Minibinder variants against Desulfitobacterium nucleoside 2-deoxyribosyltransferase

The target was nucleoside 2-deoxyribosyltransferase from Desulfitobacterium.

Target sequence: MKAYIGIKYHHDCRNRVTIEKIASILEDAGYETSCIIRDKEKWGSVTLAPNELMEATFKEIDSSNVVVIDVTEKGVGLGIESGYAYAKGIPVYIVAKKGSEMSNTMLGISKKVLIYEELEDMVTMFSK

Starting binder sequence: GEPVSEELRERLRKAKEEVLKAHEETAKEVGEEVEFKAQAEWREKQAKEALESPKEAERTVLFFEQAANILAGR

Here is the predicted structure of the unmutated complex.
Amino acid sequence: MKAYIGIKYHHDCRNRVTIEKIASILEDAGYETSCIIRDKEKWGSVTLAPNELMEATFKEIDSSNVVVIDVTEKGVGLGIESGYAYAKGIPVYIVAKKGSEMSNTMLGISKKVLIYEELEDMVTMFSK
Amino acid sequence: GEPVSEELRERLRKAKEEVLKAHEETAKEVGEEVEFKAQAEWREKQAKEALESPKEAERTVLFFEQAANILAGR
């Protein structure tokens, strides 16, 4: 089973540890993981043109069994990715650090929502 | 295939306009204005390709509407 990871991109990659932890949790649960920031942008060492980024993103979502979207920080890509996956019938799992804003639409289209205090809280989301 | 009805074409046109508006506003809020232009072109491409069938058009309407709502905070 393949999981697409959607999360805010930072040019300084200050959330790299978060991304790697999410990927590790999913991999321990038996998922192969996909992450554009890690796999295509190579933590900022490769720059994709915006249209190439969109093409790669939709291709990776299309081949995924689930999408896991961390919405702790607002970004255009997260709304686009969530809406796209939902319309394709791909389960959308939303994770967010406590205190994050979430739209009613995002809650309504998701299969599961987890408000986490620590990333390890996600283990129970995928373990059963 | 079956042609896309005029009603569904209009729904797609409206949904495209809504997602582009929400995208632009959010891009300004989060500092992604440069990316908006190329990504808007991708939305236009998706809307044109969606006219290949009623099923593709309906799915694309759903995508655009949900994305617009999410981006607008609804």

Every structure and binding outcome here came from a computed prediction of the interface, not from measurement.

1. A to K at position 38, in the binder's second helix, was predicted to underperform the starting design by a wide margin. A38 had rested against target P50, and with lysine the binder could not be placed reliably. A long, charged side chain probably did not fit where a methyl group had met the proline ring. The starting sequence remained the working design.

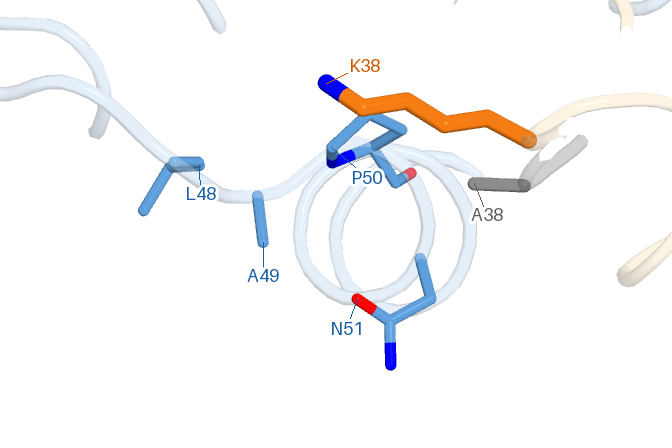
A to K at position 38, overlaid on the earlier pose near target P50 and N51, with the old side chain in gray, the new one in orange and target residues in blue. The close-ups each come from a single predicted structure, whose polar contacts are dashed; the text follows the consensus of the predictions, so the two can differ.

2. E to Q at position 35, also in the second helix, seemed to hurt predicted binding badly. E35 had no stable contact with the target, yet the variant had no dependable binding position. Glutamine keeps roughly the same shape without the negative charge, so the charge may have mattered, though the contacts did not explain the loss.

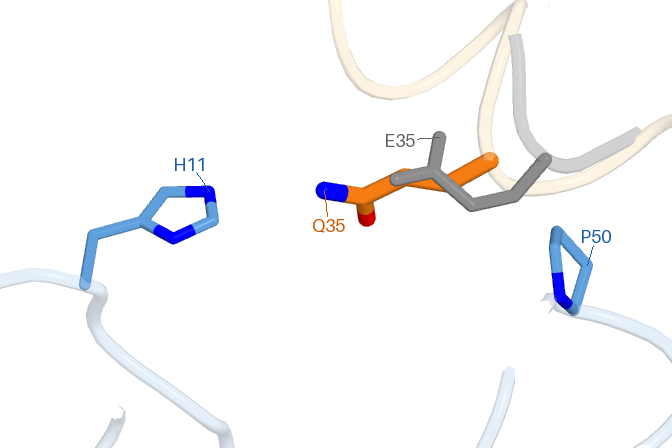
E to Q at position 35, overlaid on the earlier pose with target H11 and P50.

3. Introduced into the working design, A to P at position 15 produced a large loss in predicted binding. A15 lay in the first helix without any lasting target contact, and the variant gave no convincing complex. Proline lacks the backbone NH that helical hydrogen bonding needs, so it probably disturbed the binder's own fold.

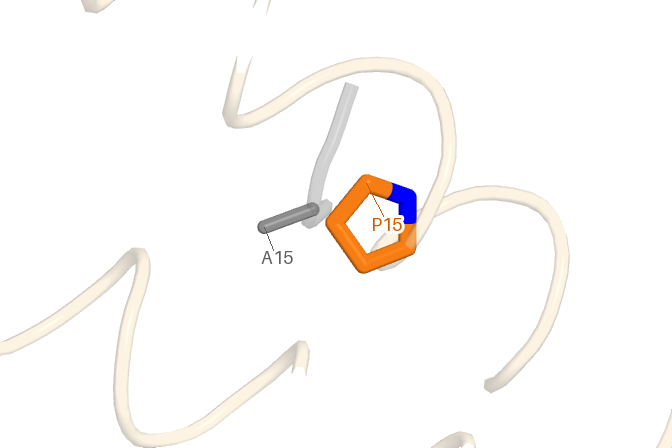
A to P at position 15, with no target residue near enough to show.

4. With R to Y at position 59, the binder was predicted to fall far short of the working design. R59, in the third helix, had touched target A87 and K88, despite sharing the lysine's positive charge. Tyrosine removed that like-charge pairing but left the binder's placement uncertain. Arginine's flexible chain may have suited this spot better than a rigid ring.

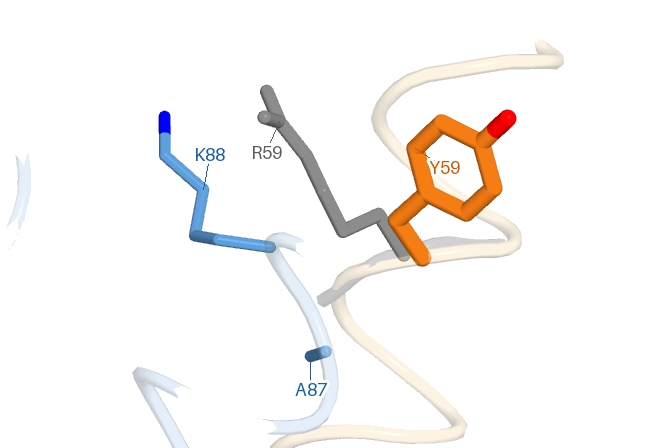
R to Y at position 59, overlaid on the earlier pose with target A87 and K88.

5. E to W at position 35 appeared to weaken modelled binding sharply. A large aromatic ring replaced a glutamate that had no regular target partner, and no reliable complex emerged. Since the much more conservative glutamine had also fared poorly, losing the carboxylate was a likelier common cause than bulk alone.

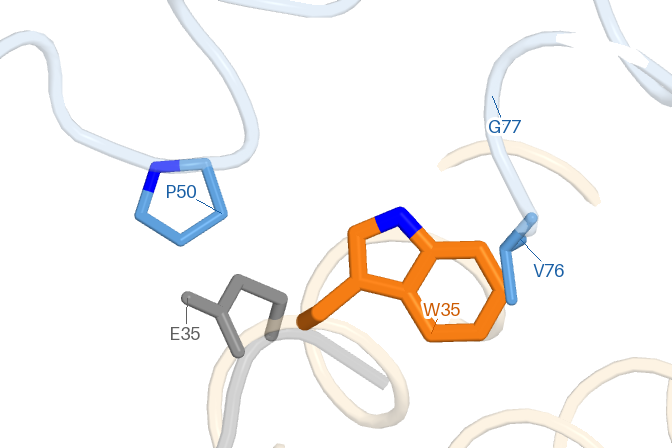
E to W at position 35, overlaid on the earlier pose with target P50, V76 and G77.

6. Placed in the binder's first helix, T to Y at position 26 caused a steep drop in predicted binding. T26 had sat against target V76, whereas the tyrosine variant found no well-defined position on the target. The phenol ring was probably too large or too rigid for the space beside that valine.

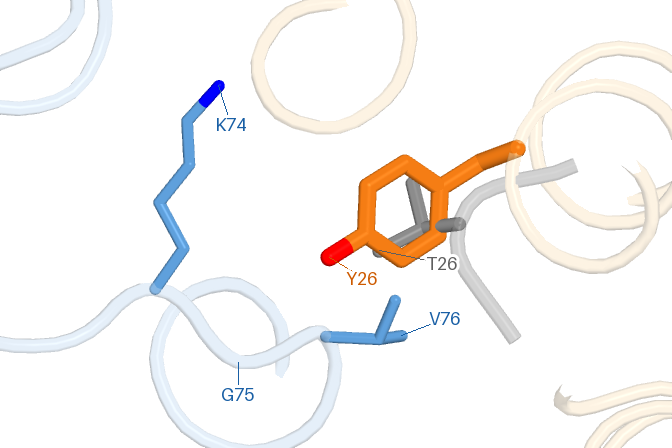
T to Y at position 26, beside target K74, G75 and V76.

7. F to V at position 63, in the third helix, left the binder far behind the working design in the prediction. F63 had nestled among target F58, I80, G83 and Y84, and with valine the docking became unreliable. Valine is also hydrophobic, but it was probably too short to fill the hollow over the target's glycine or reach the surrounding rings.

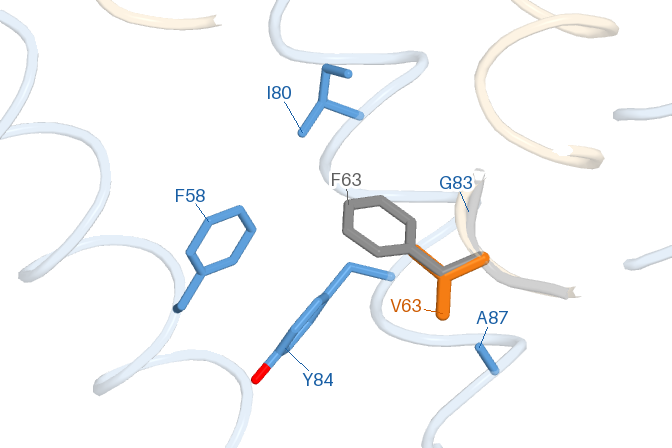
F to V at position 63, overlaid on the earlier pose with target F58, I80, G83 and Y84.

8. T to L at position 26 seemed to help predicted binding. Leucine kept threonine's contact with target V76, although binder V30 lost touch with target K74. Set beside the tyrosine result, this suggested that the valine was best matched by a moderately sized aliphatic partner, less polar than threonine and more adaptable than a ring. L26 was carried into the working design.

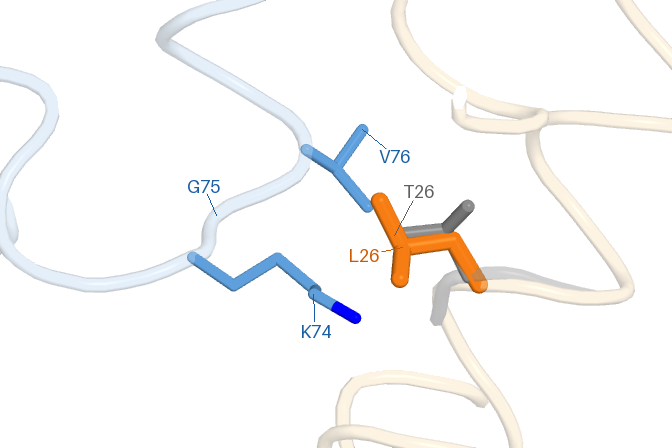
T to L at position 26, beside target K74, G75 and V76.

9. Introduced into this new working design, Q to K at position 39 produced a large loss in computed binding. Q39, in the second helix, had lain against target M54, and the lysine variant could not be docked with confidence. A positive charge may have been harder to accommodate against the nonpolar methionine than a neutral amide.

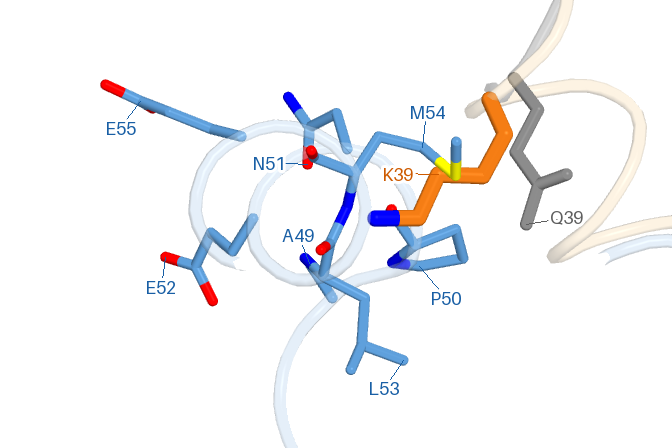
Q to K at position 39, overlaid on the earlier pose with target residues A49 through E55.

10. With Q to W at position 46, the binder was predicted to underperform the working design. Q46, in the second helix, had contacted target F58. Tryptophan kept that contact and also reached target Y84, but binder Q39 came away from target M54. The bulky ring may have gained its new partner at the expense of the fit further along the helix.

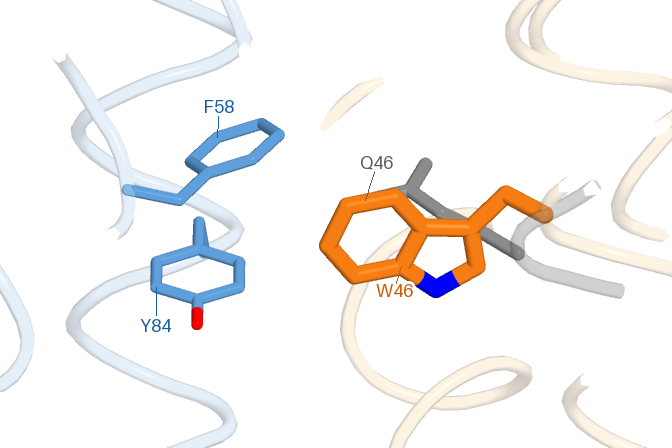
Q to W at position 46, beside target F58 and Y84.

11. R to I at position 74, the binder's last residue, seemed to hurt predicted binding severely. The backbone of R74 had hydrogen-bonded to target N104 and T105, and the variant had no trustworthy bound arrangement. Isoleucine offers the same backbone atoms, so the effect was probably indirect, with its branched, nonpolar side chain perhaps favoring another shape for the tail.

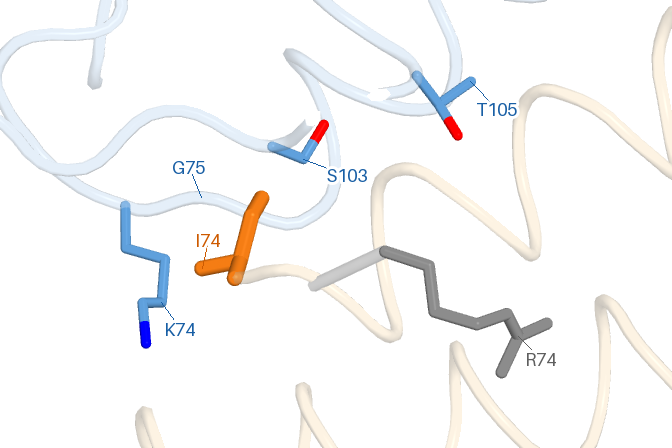
R to I at position 74, overlaid on the earlier pose with target K74, G75, S103 and T105.

12. Made in the third helix, Q to V at position 66 produced a gain in predicted binding. Q66 had contacted target Y86, T105 and I109. Valine kept Y86 and I109, gave up T105 and picked up target G83. A compact hydrophobic side chain plausibly suited this largely nonpolar patch better than an amide, which is costly to bury without hydrogen bonds. V66 joined L26 in the working design.

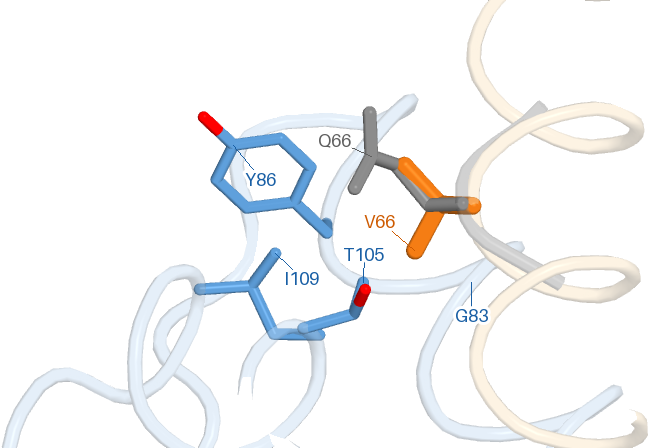
Q to V at position 66, among target G83, Y86, T105 and I109.

13. F to M at position 63 gave a binder predicted to perform far below the working design. Methionine still met target G83 and Y84 but lost phenylalanine's contacts with target F58 and I80. As with valine at this position, hydrophobicity alone seemed insufficient, and the site probably needed the breadth of a flat aromatic ring.

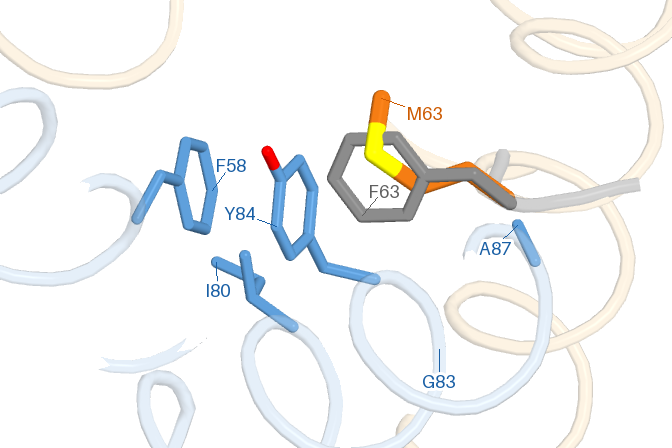
F to M at position 63, among target F58, I80, G83, Y84 and A87.

14. N to T at position 69, late in the third helix, appeared to damage modelled binding heavily. Both side chains touched target T105, but in the variant binder F63 lost its contact with target F58. Threonine branches close to the backbone and may have altered how the helix sat, although so small a change in contacts did not account for the size of the loss.

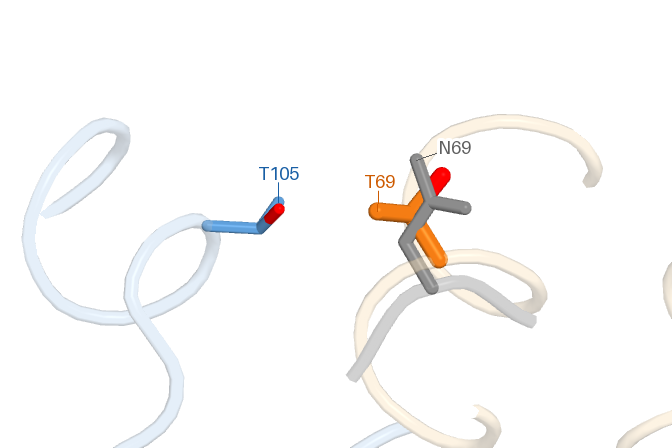
N to T at position 69, beside target T105.

15. Introduced into the working design, A to Y at position 67 brought a large fall in predicted binding. A67, in the third helix, had only grazed target G79, I80 and G83. Tyrosine pressed against I80, but binder H23 lost target V76, and the salt bridges from binder E29 to target K74 and from binder E32 to target K8 disappeared. The ring probably acted as a wedge in a space suited to a small residue.

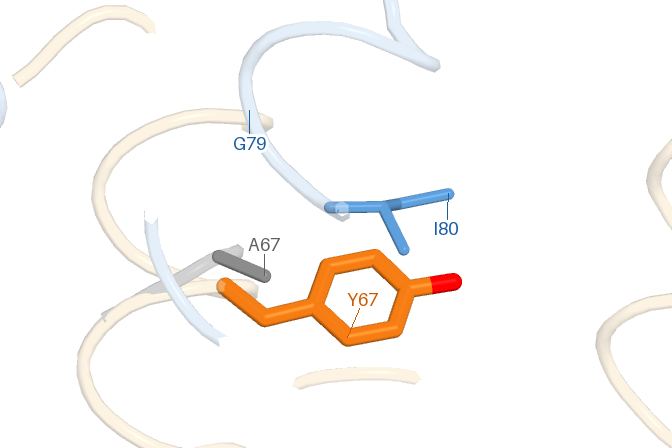
A to Y at position 67, beside target G79 and I80.

16. With E to L at position 35, the binder was predicted to trail the working design by a long way. E35 had by now lain just within reach of target P50, while leucine brushed target M54 instead. The binder shifted, breaking its E29 salt bridge to target K74 and its F63 contact with target F58. Glutamine, tryptophan and leucine had all removed the negative charge, which may have helped orient the binder or stabilize its helix.

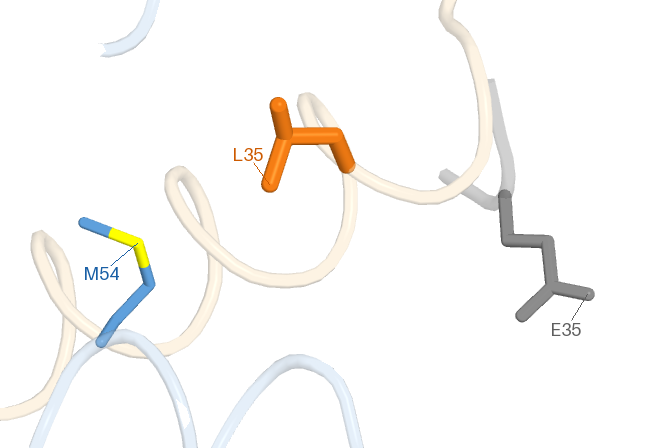
E to L at position 35, near target M54, with the old binder overlaid on the new pose.

17. K to P at position 37, in the second helix, seemed very harmful to predicted binding. Neither residue held a target contact, but the binder moved. Its A38 gained target N51 and its I70 gained target V76, while its H23 and L26 left V76 and its E29 lost the salt bridge to target K74. Proline probably distorted the helix and displaced the neighboring first helix with it.

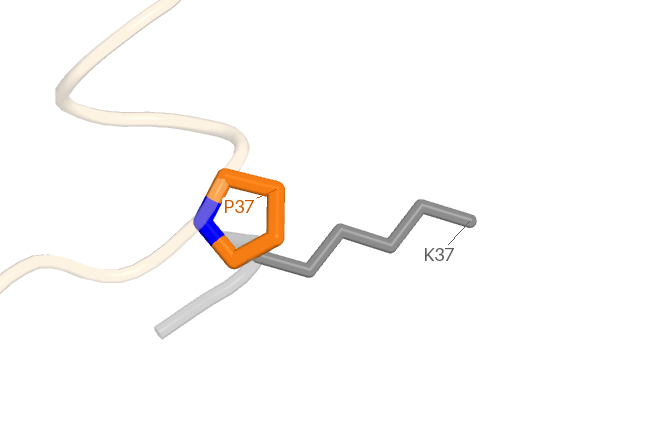
K to P at position 37, with no target residue near enough to show.

18. Made in the first helix, H to G at position 23 produced a gain in predicted binding. H23 had leaned on target V76, which glycine scarcely reached. In exchange, binder F36 settled against V76, binder E32 hydrogen-bonded to that valine's backbone, and binder V30 regained target K74, although binder F63 lost target F58. Removing the imidazole ring may have let these neighbors close around the valine, outweighing glycine's usual cost in a helix. G23 was kept in the working design.

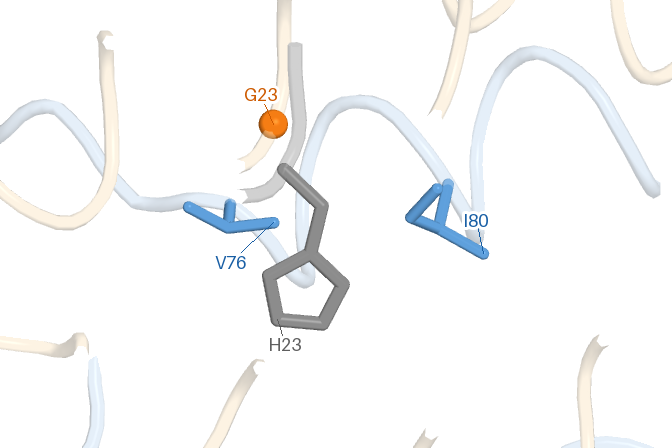
H to G at position 23, near target V76 and I80.

19. V to Y at position 66 was predicted to leave the binder far weaker than the working design. V66 had fitted among target G83, Y86 and I109, whereas the tyrosine variant yielded no credible complex. Together with valine's advantage over glutamine, this suggested a shallow site with room for a compact nonpolar group but not for a ring. V66 was retained.

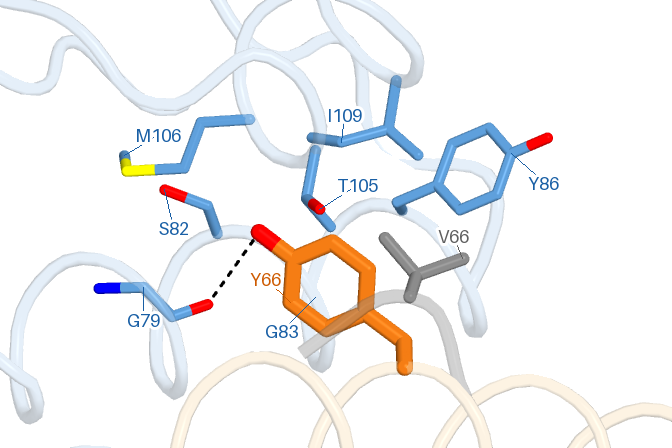
V to Y at position 66, among target residues including G83, Y86, T105 and I109.

The best design overall was variant 18, which combined T to L at position 26, Q to V at position 66 and H to G at position 23. It was predicted to bind far better than the starting design, and its interface was modelled with confidence.

Final binder sequence: GEPVSEELRERLRKAKEEVLKAGEELAKEVGEEVEFKAQAEWREKQAKEALESPKEAERTVLFFEVAANILAGR

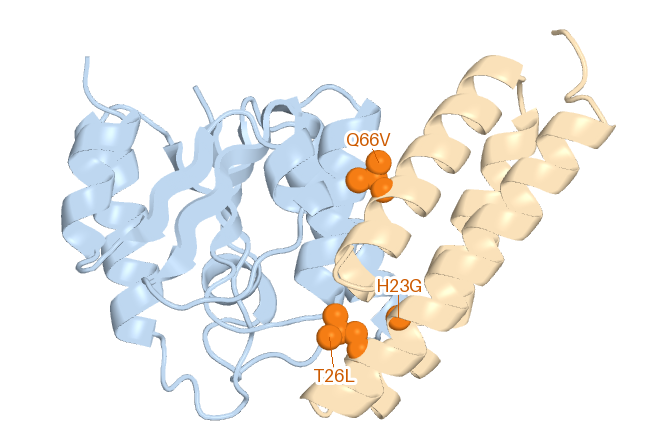
The whole final complex, with the target in pale blue, the binder in pale orange and the side chains that differ from the start as orange spheres.

The predictions favored a binder whose third helix laid closely fitting hydrophobic side chains against the target's helical surface. That meant aromatic F63 against target I80, G83 and Y84, compact V66 against target G83, Y86 and I109, and small A67 beside target I80. Binder L62, I70 and L71 extended this face but were not varied. Toward its ends, binder R59 and N69 were preferred to the replacements tried, as was the terminal R74, whose backbone hydrogen-bonded to target S103, N104 and T105.

Around target V76, the predictions favored a medium aliphatic residue at binder position 26 and glycine over histidine at position 23, with binder F36 completing the packing. Nearby, binder E29 and E32 paired with target K74 and K8. Along the second helix, a small A38 suited target P50 and a neutral Q39 suited target M54. Binder W42 covered target M54, E55, F58 and I80, and binder K45 formed a salt bridge with target E55, though neither was tested by mutation.

The predictions disfavored large aromatic rings at binder positions 26, 46, 59, 66 and 67, lysine at 38 or 39, valine or methionine at 63, and proline within the helices. They also favored keeping glutamate at position 35, where every replacement sharply lowered predicted binding even though the residue made little direct contact with the target.